The target, an ankyrin repeat domain-containing protein from Flavobacteriales: MTQKGLNYDTKILVAWGESISGNKKITEWLMKNGYSELGLFHFALRNEARSRQWLLDNKASHLLALINGIEGNKDALKWLKDHQFELLFKMALVGDGHEDVYEDLNKTGFKLFAMLAKKMNQVKQEIEEQNNDIHRISRD

The starting design, a 65-residue minibinder: MLAALLDDDDDDDVAFEYAKLFIDEYFPGDFDGRRYLESYREQLGEEESRKAYRALARLYIDFEQ

The two are predicted to dock like this:
């Protein structure tokens, strides 16, 4: 399995993971140092429409497909598979809560990417919890 | 708190402590930097976590410059 679409140095991948988890200073650092697609991924994962459009318009459709796949979009998952983004396809499944795929990545030598996808799943869960609370009456 | 700059040697304790300084300084104040870095070890195993600690230590150096 190749790292197509994620061929970054370990420093950048670790920085991306911290940006995914919400670190604003690291997000800004990525934006300033030629990794705008990774810094904007932080916002796009959190439903920022302008950032999602930017990824589409700036040769980062594979990252947008990852986000849509995490959200359960079957067309995005098919797109990743059809375009040979196998690692991103598996990461989308982990981000959507598939624990068997998480364990597969760990066993096949992709531990860092398994961790990154798990962080994306945690962000998804936090957003879903916030949305559920916001729709309730203020007495909660 | 260690003030020494991280170099390229193989001292894993130095890398861990610089990574911890990075977490403690640039993450929210209720973050336990040591516990957070131990989660890297639990998820990645020893070899890959050592690489991640060095990556975080490098980020700290880059931020401080």
């Amino acid at each position: 399995m190749t790292q197509k679409g994620l061929n970054y140095d370990t420093k950048i991948l670790v920085a991306w993971g911290e940006s995914i988890s919400g670190n604003k200073k690291i997000t800004e650092w990525l934006m300033k140092n030629g990794y705008s697609e990774l810094g904007l991924f932080h916002f796009a994962l959190r439903n920022e429409a302008r950032s999602r459009q930017w990824l589409l318009d700036n040769k980062a459709s594979h990252l947008l497909a990852l986000i849509n796949g995490i959200e359960g979009n079957k067309d995005a998952l098919k797109w990743l598979k059809d375009h040979q983004f196998e690692l991103l396809f598996k990461m989308a499944l982990v981000g959507d809560g598939h624990e068997d795929v998480y364990e597969d990545l760990n066993k096949t030598g992709f531990k860092l990417f398994a961790m990154l996808a798990k962080k994306m799943n945690q962000v998804k869960q936090e957003i879903e919890e916030q949305n559920n609370d916001i729709h309730r009456i203020s007495r909660d | 708190m260690l003030a020494a700059l991280l170099d390229d040697d193989d001292d894993d304790d130095v890398a861990f402590e610089y990574a911890k300084l990075f977490i403690d300084e640039y993450f929210p104040g209720d973050f336990d930097g040591r516990r957070y870095l131990e989660s890297y070890r639990e998820q990645l195993g020893e070899e890959e976590s050592r690489k991640a600690y060095r990556a975080l230590a490098r980020l700290y150096i880059d931020f401080e410059q």

The site was mostly helical, with hydrophobic target residues (V14, A15, I26, W29, L112, M115) among polar and charged ones (K11, E18, N23, K25, K111). All structures and outcomes here came from computer models, and none was checked in the lab. Every mutation was made in the binder, each time on the best design so far, called the parent.

The first variant combined Q43L in helix 3 with R58S in helix 4. The old residues had no assignable contacts, because the starting design could not be placed reliably on the target. Predicted affinity was far higher, and this became the parent. L43 lay against target M115, while S58 touched and hydrogen-bonded to target K11. Leucine suits a greasy methionine, and removing arginine may have eased repulsion from the lysine, though neither mutation was tested alone.

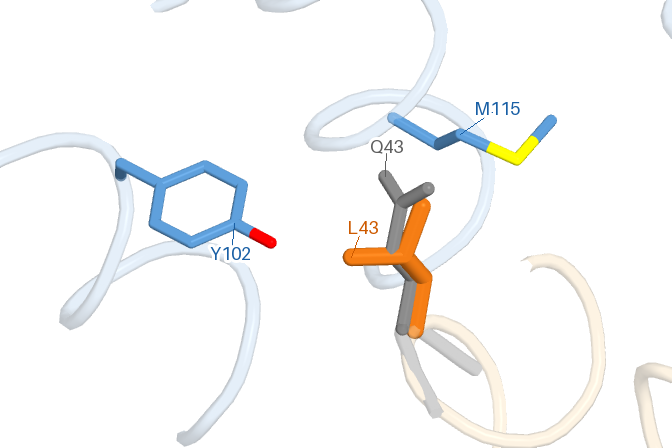
Q43L near target Y102 and M115, with the old side chain gray, the new one orange and target residues blue. Only one of the repeated predictions is pictured each time, with dashes for its possible hydrogen bonds; the discussion ignores those that don't recur across predictions.

Next came F27V with Y40F. In the parent, loop residue F27 rested against target E18 and N23, and Y40 in helix 3 hydrogen-bonded to target E18 and touched M115. Predicted binding was sharply reduced, with no dependable pose. Phenylalanine lacks the hydroxyl that bonded to the glutamate, a plausible cost, but this variant alone could not separate the two mutations.

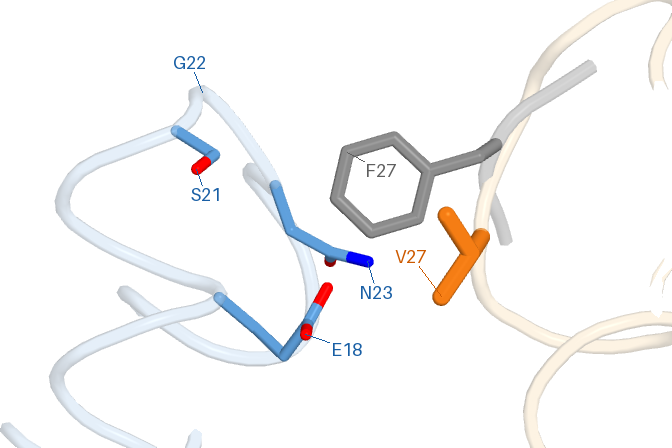
F27V beside target E18, S21, G22 and N23.

L44Y replaced a helix 3 leucine that contacted target K111 and M115. The variant was a far poorer predicted binder and could not be placed with confidence. The tyrosine ring was probably too bulky for the space.

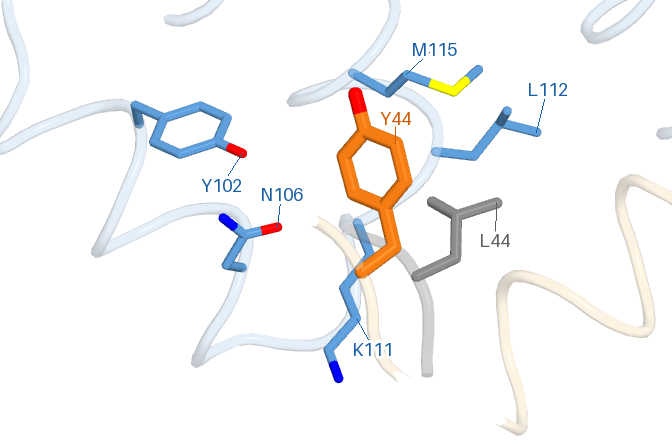
L44Y among target Y102, N106, K111, L112 and M115.

F27Y added a hydroxyl to the ring beside target E18 and N23, while D62I replaced a helix 4 aspartate that formed a salt bridge with target K11. Predicted affinity was much lower, and no clear binding mode emerged. Losing the charge pair may have hurt, as may crowding at the loop.

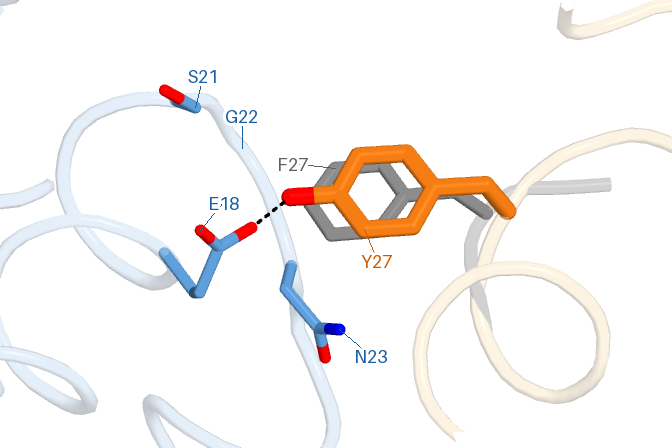
F27Y beside target E18, S21, G22 and N23.

S58T added a methyl group to the serine that hydrogen-bonded to target K11. Predicted binding was reduced. Threonine still touched the lysine but made no hydrogen bond, perhaps because its branch turned the hydroxyl away.

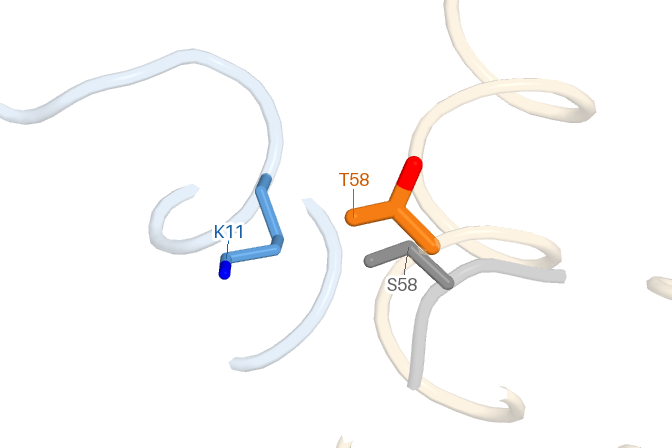
S58T next to target K11.

F27N and Y40N put asparagines in place of two rings that between them contacted target E18, N23 and M115. This was a much poorer predicted binder, with an uncertain pose. Short, polar asparagine probably could not reproduce tyrosine's reach or either ring's nonpolar surface.

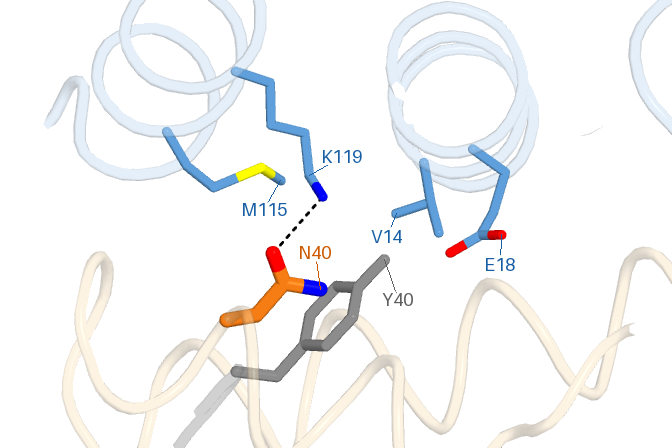
Y40N with target V14, E18, M115 and K119.

Y36W was paired with A52K. Y36 in helix 3 leaned on target E18 and hydrogen-bonded to both E18 and K119, while A52 in helix 4 grazed target V14. Predicted affinity fell steeply, and the binder had no reliable placement. Loss of the tyrosine hydroxyl or a long, charged lysine near the valine could each have been responsible.

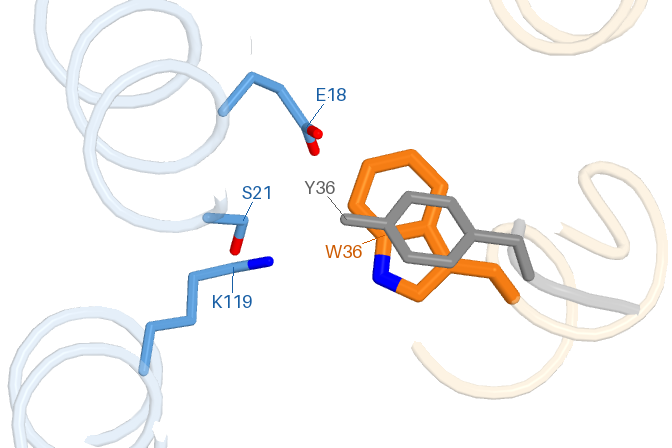
Y36W, laid onto the parent's pose, with target E18, S21 and K119.

Another variant carried Y26F and L44V. Y26 in helix 2 touched target K25 and made a backbone hydrogen bond to target N23, and L44 met target K111 and M115. Predicted binding was greatly reduced, leaving no trustworthy pose. Valine may have fallen short of leucine's partners, although the missing hydroxyl at position 26 could also have mattered.

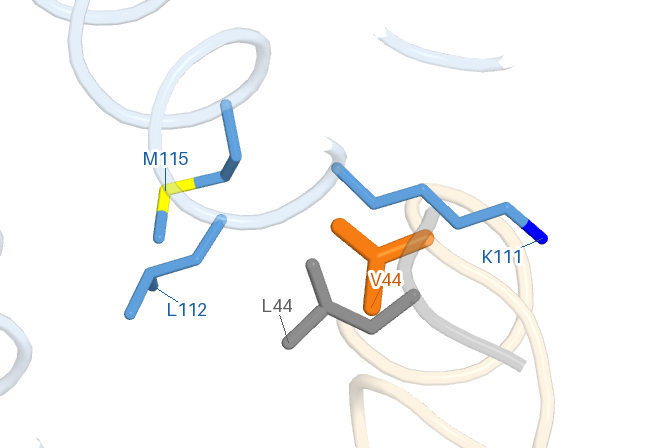
L44V facing target K111, L112 and M115.

F63Y altered a helix 4 ring nestled against target K25, I26 and W29. Predicted affinity was far lower, and the pose became uncertain. This largely nonpolar patch likely offered the hydroxyl neither room nor a partner.

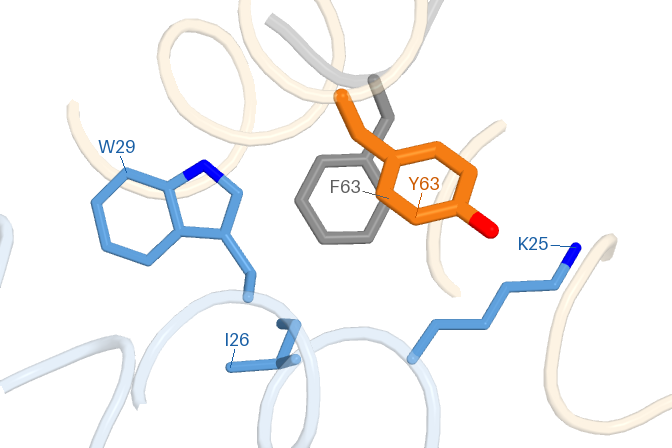
F63Y against target K25, I26 and W29.

A52M lengthened the alanine that only just reached target V14. The result was a much poorer predicted binder. Methionine contacted target V14 and M115, and binder F27 traded target N23 for I26, but L43 lost its packing against target M115, as did S58 against target K11. The larger side chain seems to have nudged the whole interface out of position.

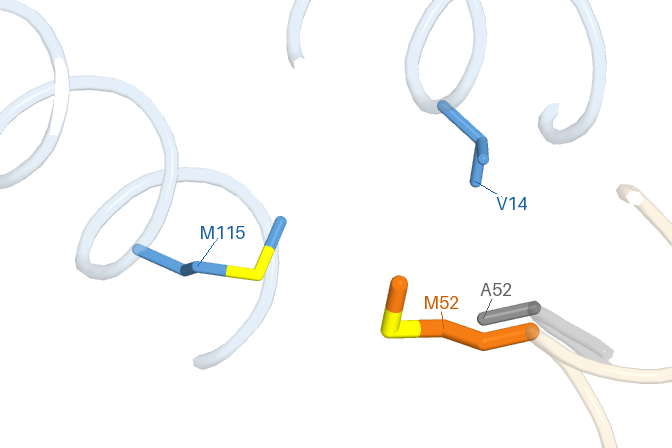
A52M near target V14 and M115.

L44I swapped the leucine on target K111 and M115 for its isomer. Predicted binding was strongly reduced. Isoleucine kept both partners, so the contacts did not explain the drop; branching next to the backbone may have suited this helical position less well.

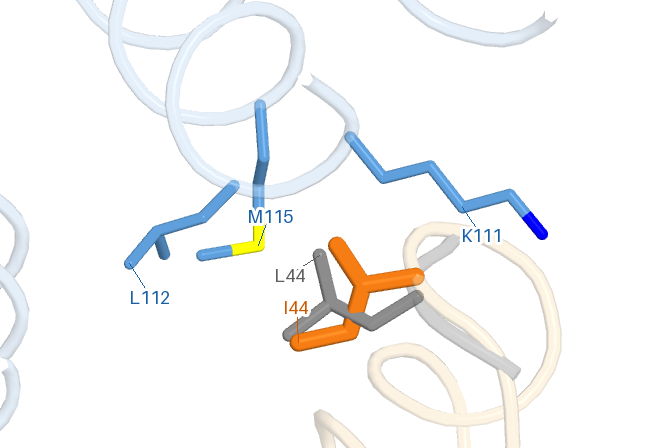
L44I facing target K111, L112 and M115.

I23L changed a helix 2 residue that brushed target E18. Predicted affinity was much lower. Leucine pressed more fully against the glutamate, but binder F27 lost its contact there, and Y26 lost its backbone hydrogen bond to target N23. The local gain apparently came at its neighbours' expense.

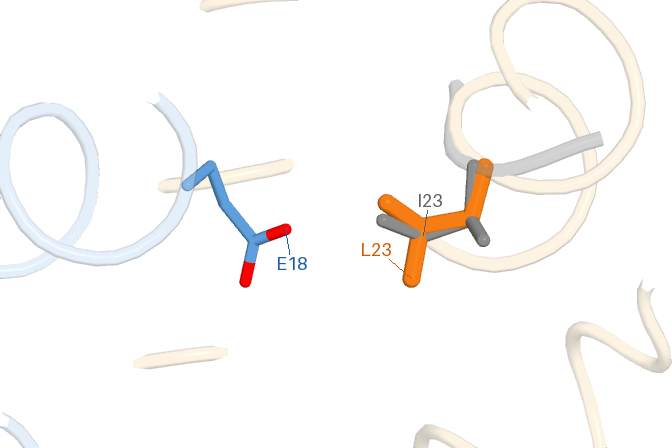
I23L next to target E18.

F63S removed the ring that sat on target K25, I26 and W29. This variant was a far poorer predicted binder, without a settled pose. Together with F63Y, it suggested that the patch needed a sizeable, wholly nonpolar side chain.

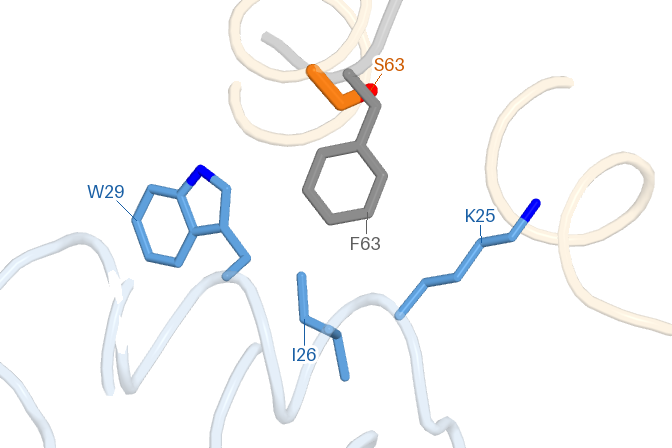
F63S against target K25, I26 and W29.

L59I reshaped a helix 4 leucine in contact with target K11, A15 and W29. Predicted affinity was lower. Isoleucine retained those partners, and binder Y26 gained contacts with target G22 and N23, including a hydrogen bond to the G22 backbone. However, Y26 lost its backbone bond to target N23, F27 left target E18, and S58 no longer packed against target K11. The altered branching probably shifted how the binder sat.

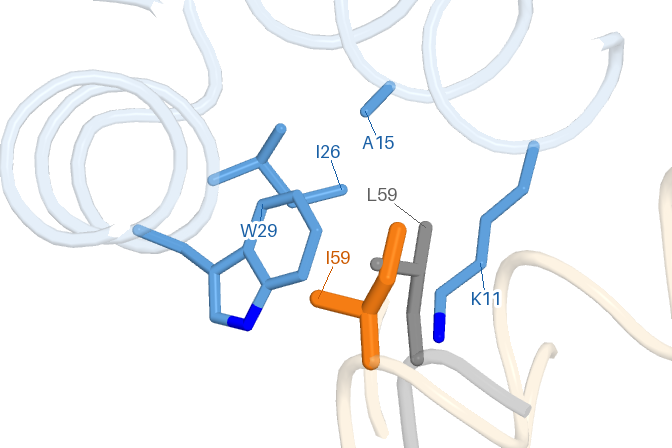
L59I among target K11, A15, I26 and W29.

F27S with Y40W shrank the residue beside target E18 and N23 and enlarged the one spanning target E18 and M115. Predicted binding was heavily reduced. S27 made no lasting contact, and W40 touched target V14 and M115 without bonding to E18. Binder Y26 also lost its backbone bond to target N23, and S58 let go of target K11. The missing hydrogen bonds were a likely cause, though neither mutation could be singled out.

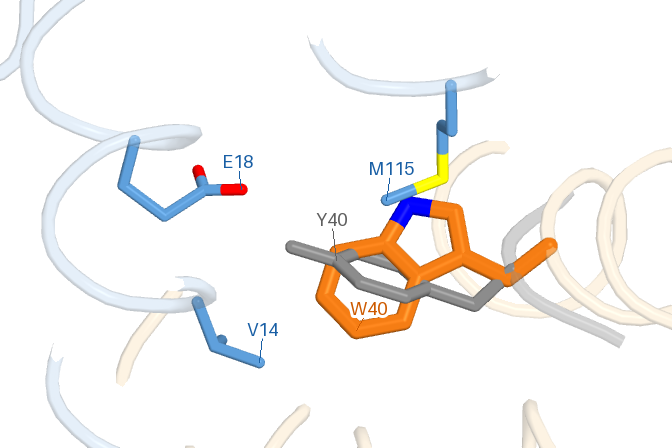
Y40W with target V14, E18 and M115.

F27V was then tried alone, replacing the ring on target E18 and N23 with a small hydrophobic group. Predicted binding was greatly improved, and this variant became the parent. Valine only skimmed those two residues. Binder Y40 gained contact with target V14 and D62 with target W29, while Y26 lost target K25 and Y36 lost its hydrogen bond to target K119. A compact loop residue may have let helices 3 and 4 seat better. The result also pointed to Y40F as the damaging mutation in the earlier pair with F27V.

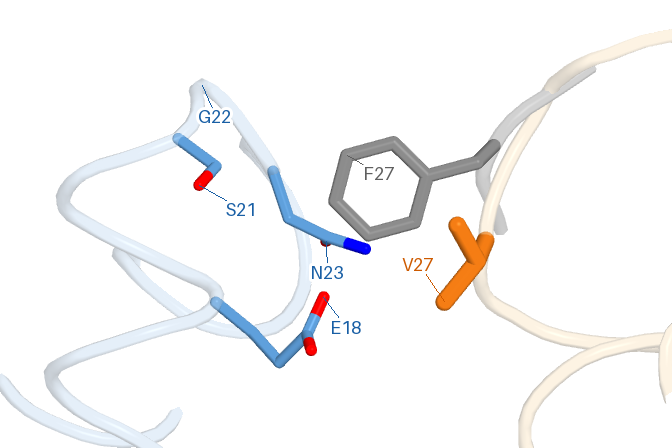
F27V beside target E18, S21, G22 and N23.

L21E put a charge on a helix 2 position that had no consistent contact with the target. Predicted affinity was far lower, and the model found no convincing pose. Interface contacts offered no explanation, but the leucine may have supported the binder's own fold.

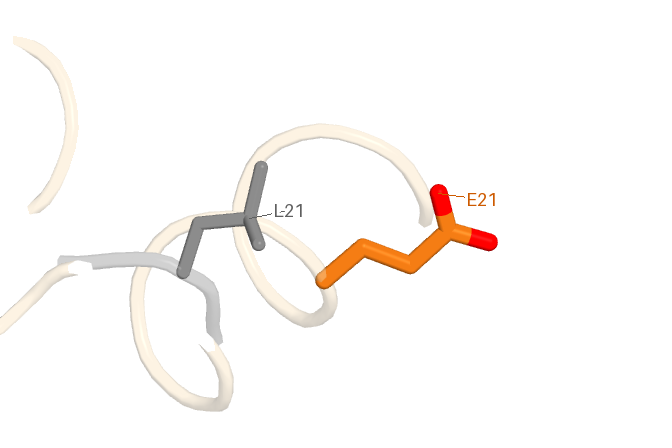
L21E, laid onto the parent's pose, with no target residue close enough to draw.

P28H and F63W changed a loop proline that lightly touched target N23 and the ring on target K25, I26 and W29. The pair made a much poorer predicted binder that could not be reliably positioned. Tryptophan may have overfilled the patch, or the loop may have needed proline's rigidity.

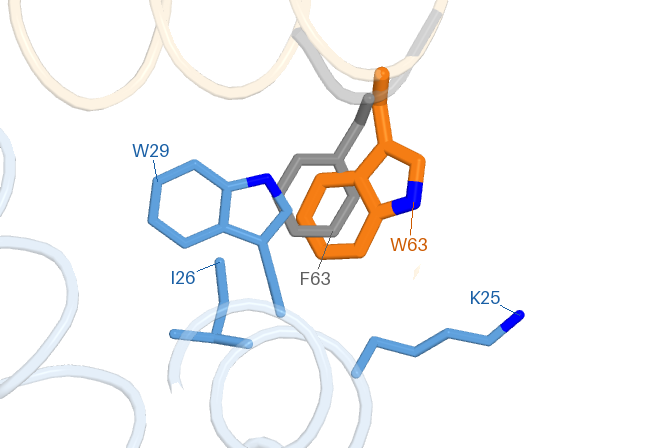
F63W against target K25, I26 and W29.

V27F came with K51L in helix 4. In the parent, V27 made glancing contact with target E18 and N23, as K51 did with target T10. Predicted binding was sharply reduced. F27 rested on target N23, Y26 regained target K25, and L51 had no stable partner. Undoing F27V probably accounted for much of the loss, and the share due to K51L remained unclear.

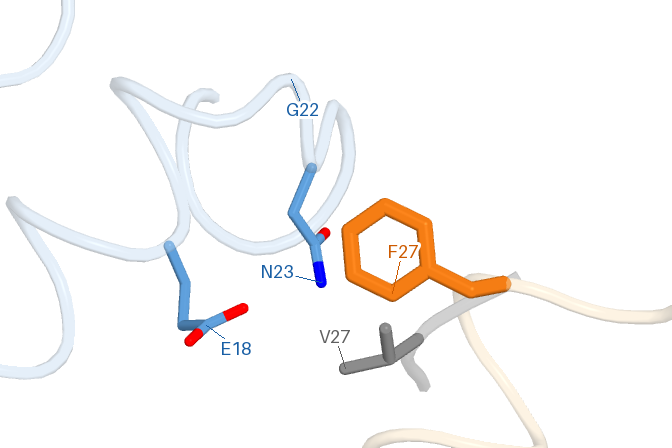
V27F beside target E18, G22 and N23.

The best design carried F27V, Q43L and R58S, and was a far better predicted binder than the start, with a confidently modelled interface: MLAALLDDDDDDDVAFEYAKLFIDEYVPGDFDGRRYLESYRELLGEEESRKAYRALASLYIDFEQ

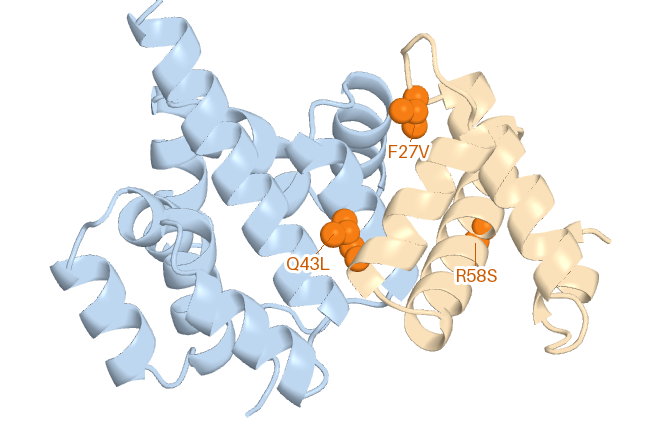
The whole final complex, with the target pale blue, the binder pale orange and side chains that differ from the start as orange spheres.

The predictions favored a binder that covered two hydrophobic areas with closely fitted side chains. At one, leucines at 43 and 44 met target M115, with L44 also reaching target K111 and L112. At the other, L59 and F63 shared target W29, while F22 and F63 covered target I26. Binder A55 and L56 added contacts with target V14, though they, like F22, were never varied.

The favored polar contacts centered on two charged target residues. Target E18 took hydrogen bonds from tyrosines at 36 and 40, and target K11 paired with a serine at 58 and an aspartate at 62. The backbone of binder Y26 bonded to target N23, and next to it a compact valine at 27 did better than phenylalanine despite touching less.

The predictions argued against removing the hydroxyl at 40, adding bulk at 44 or 52, placing polar groups at 21 or 63, and using threonine at 58. Even exchanging leucine and isoleucine at 23, 44 or 59 lowered predicted affinity, so side-chain shape and the fit of the whole interface appeared to matter more than extra contact at any one position.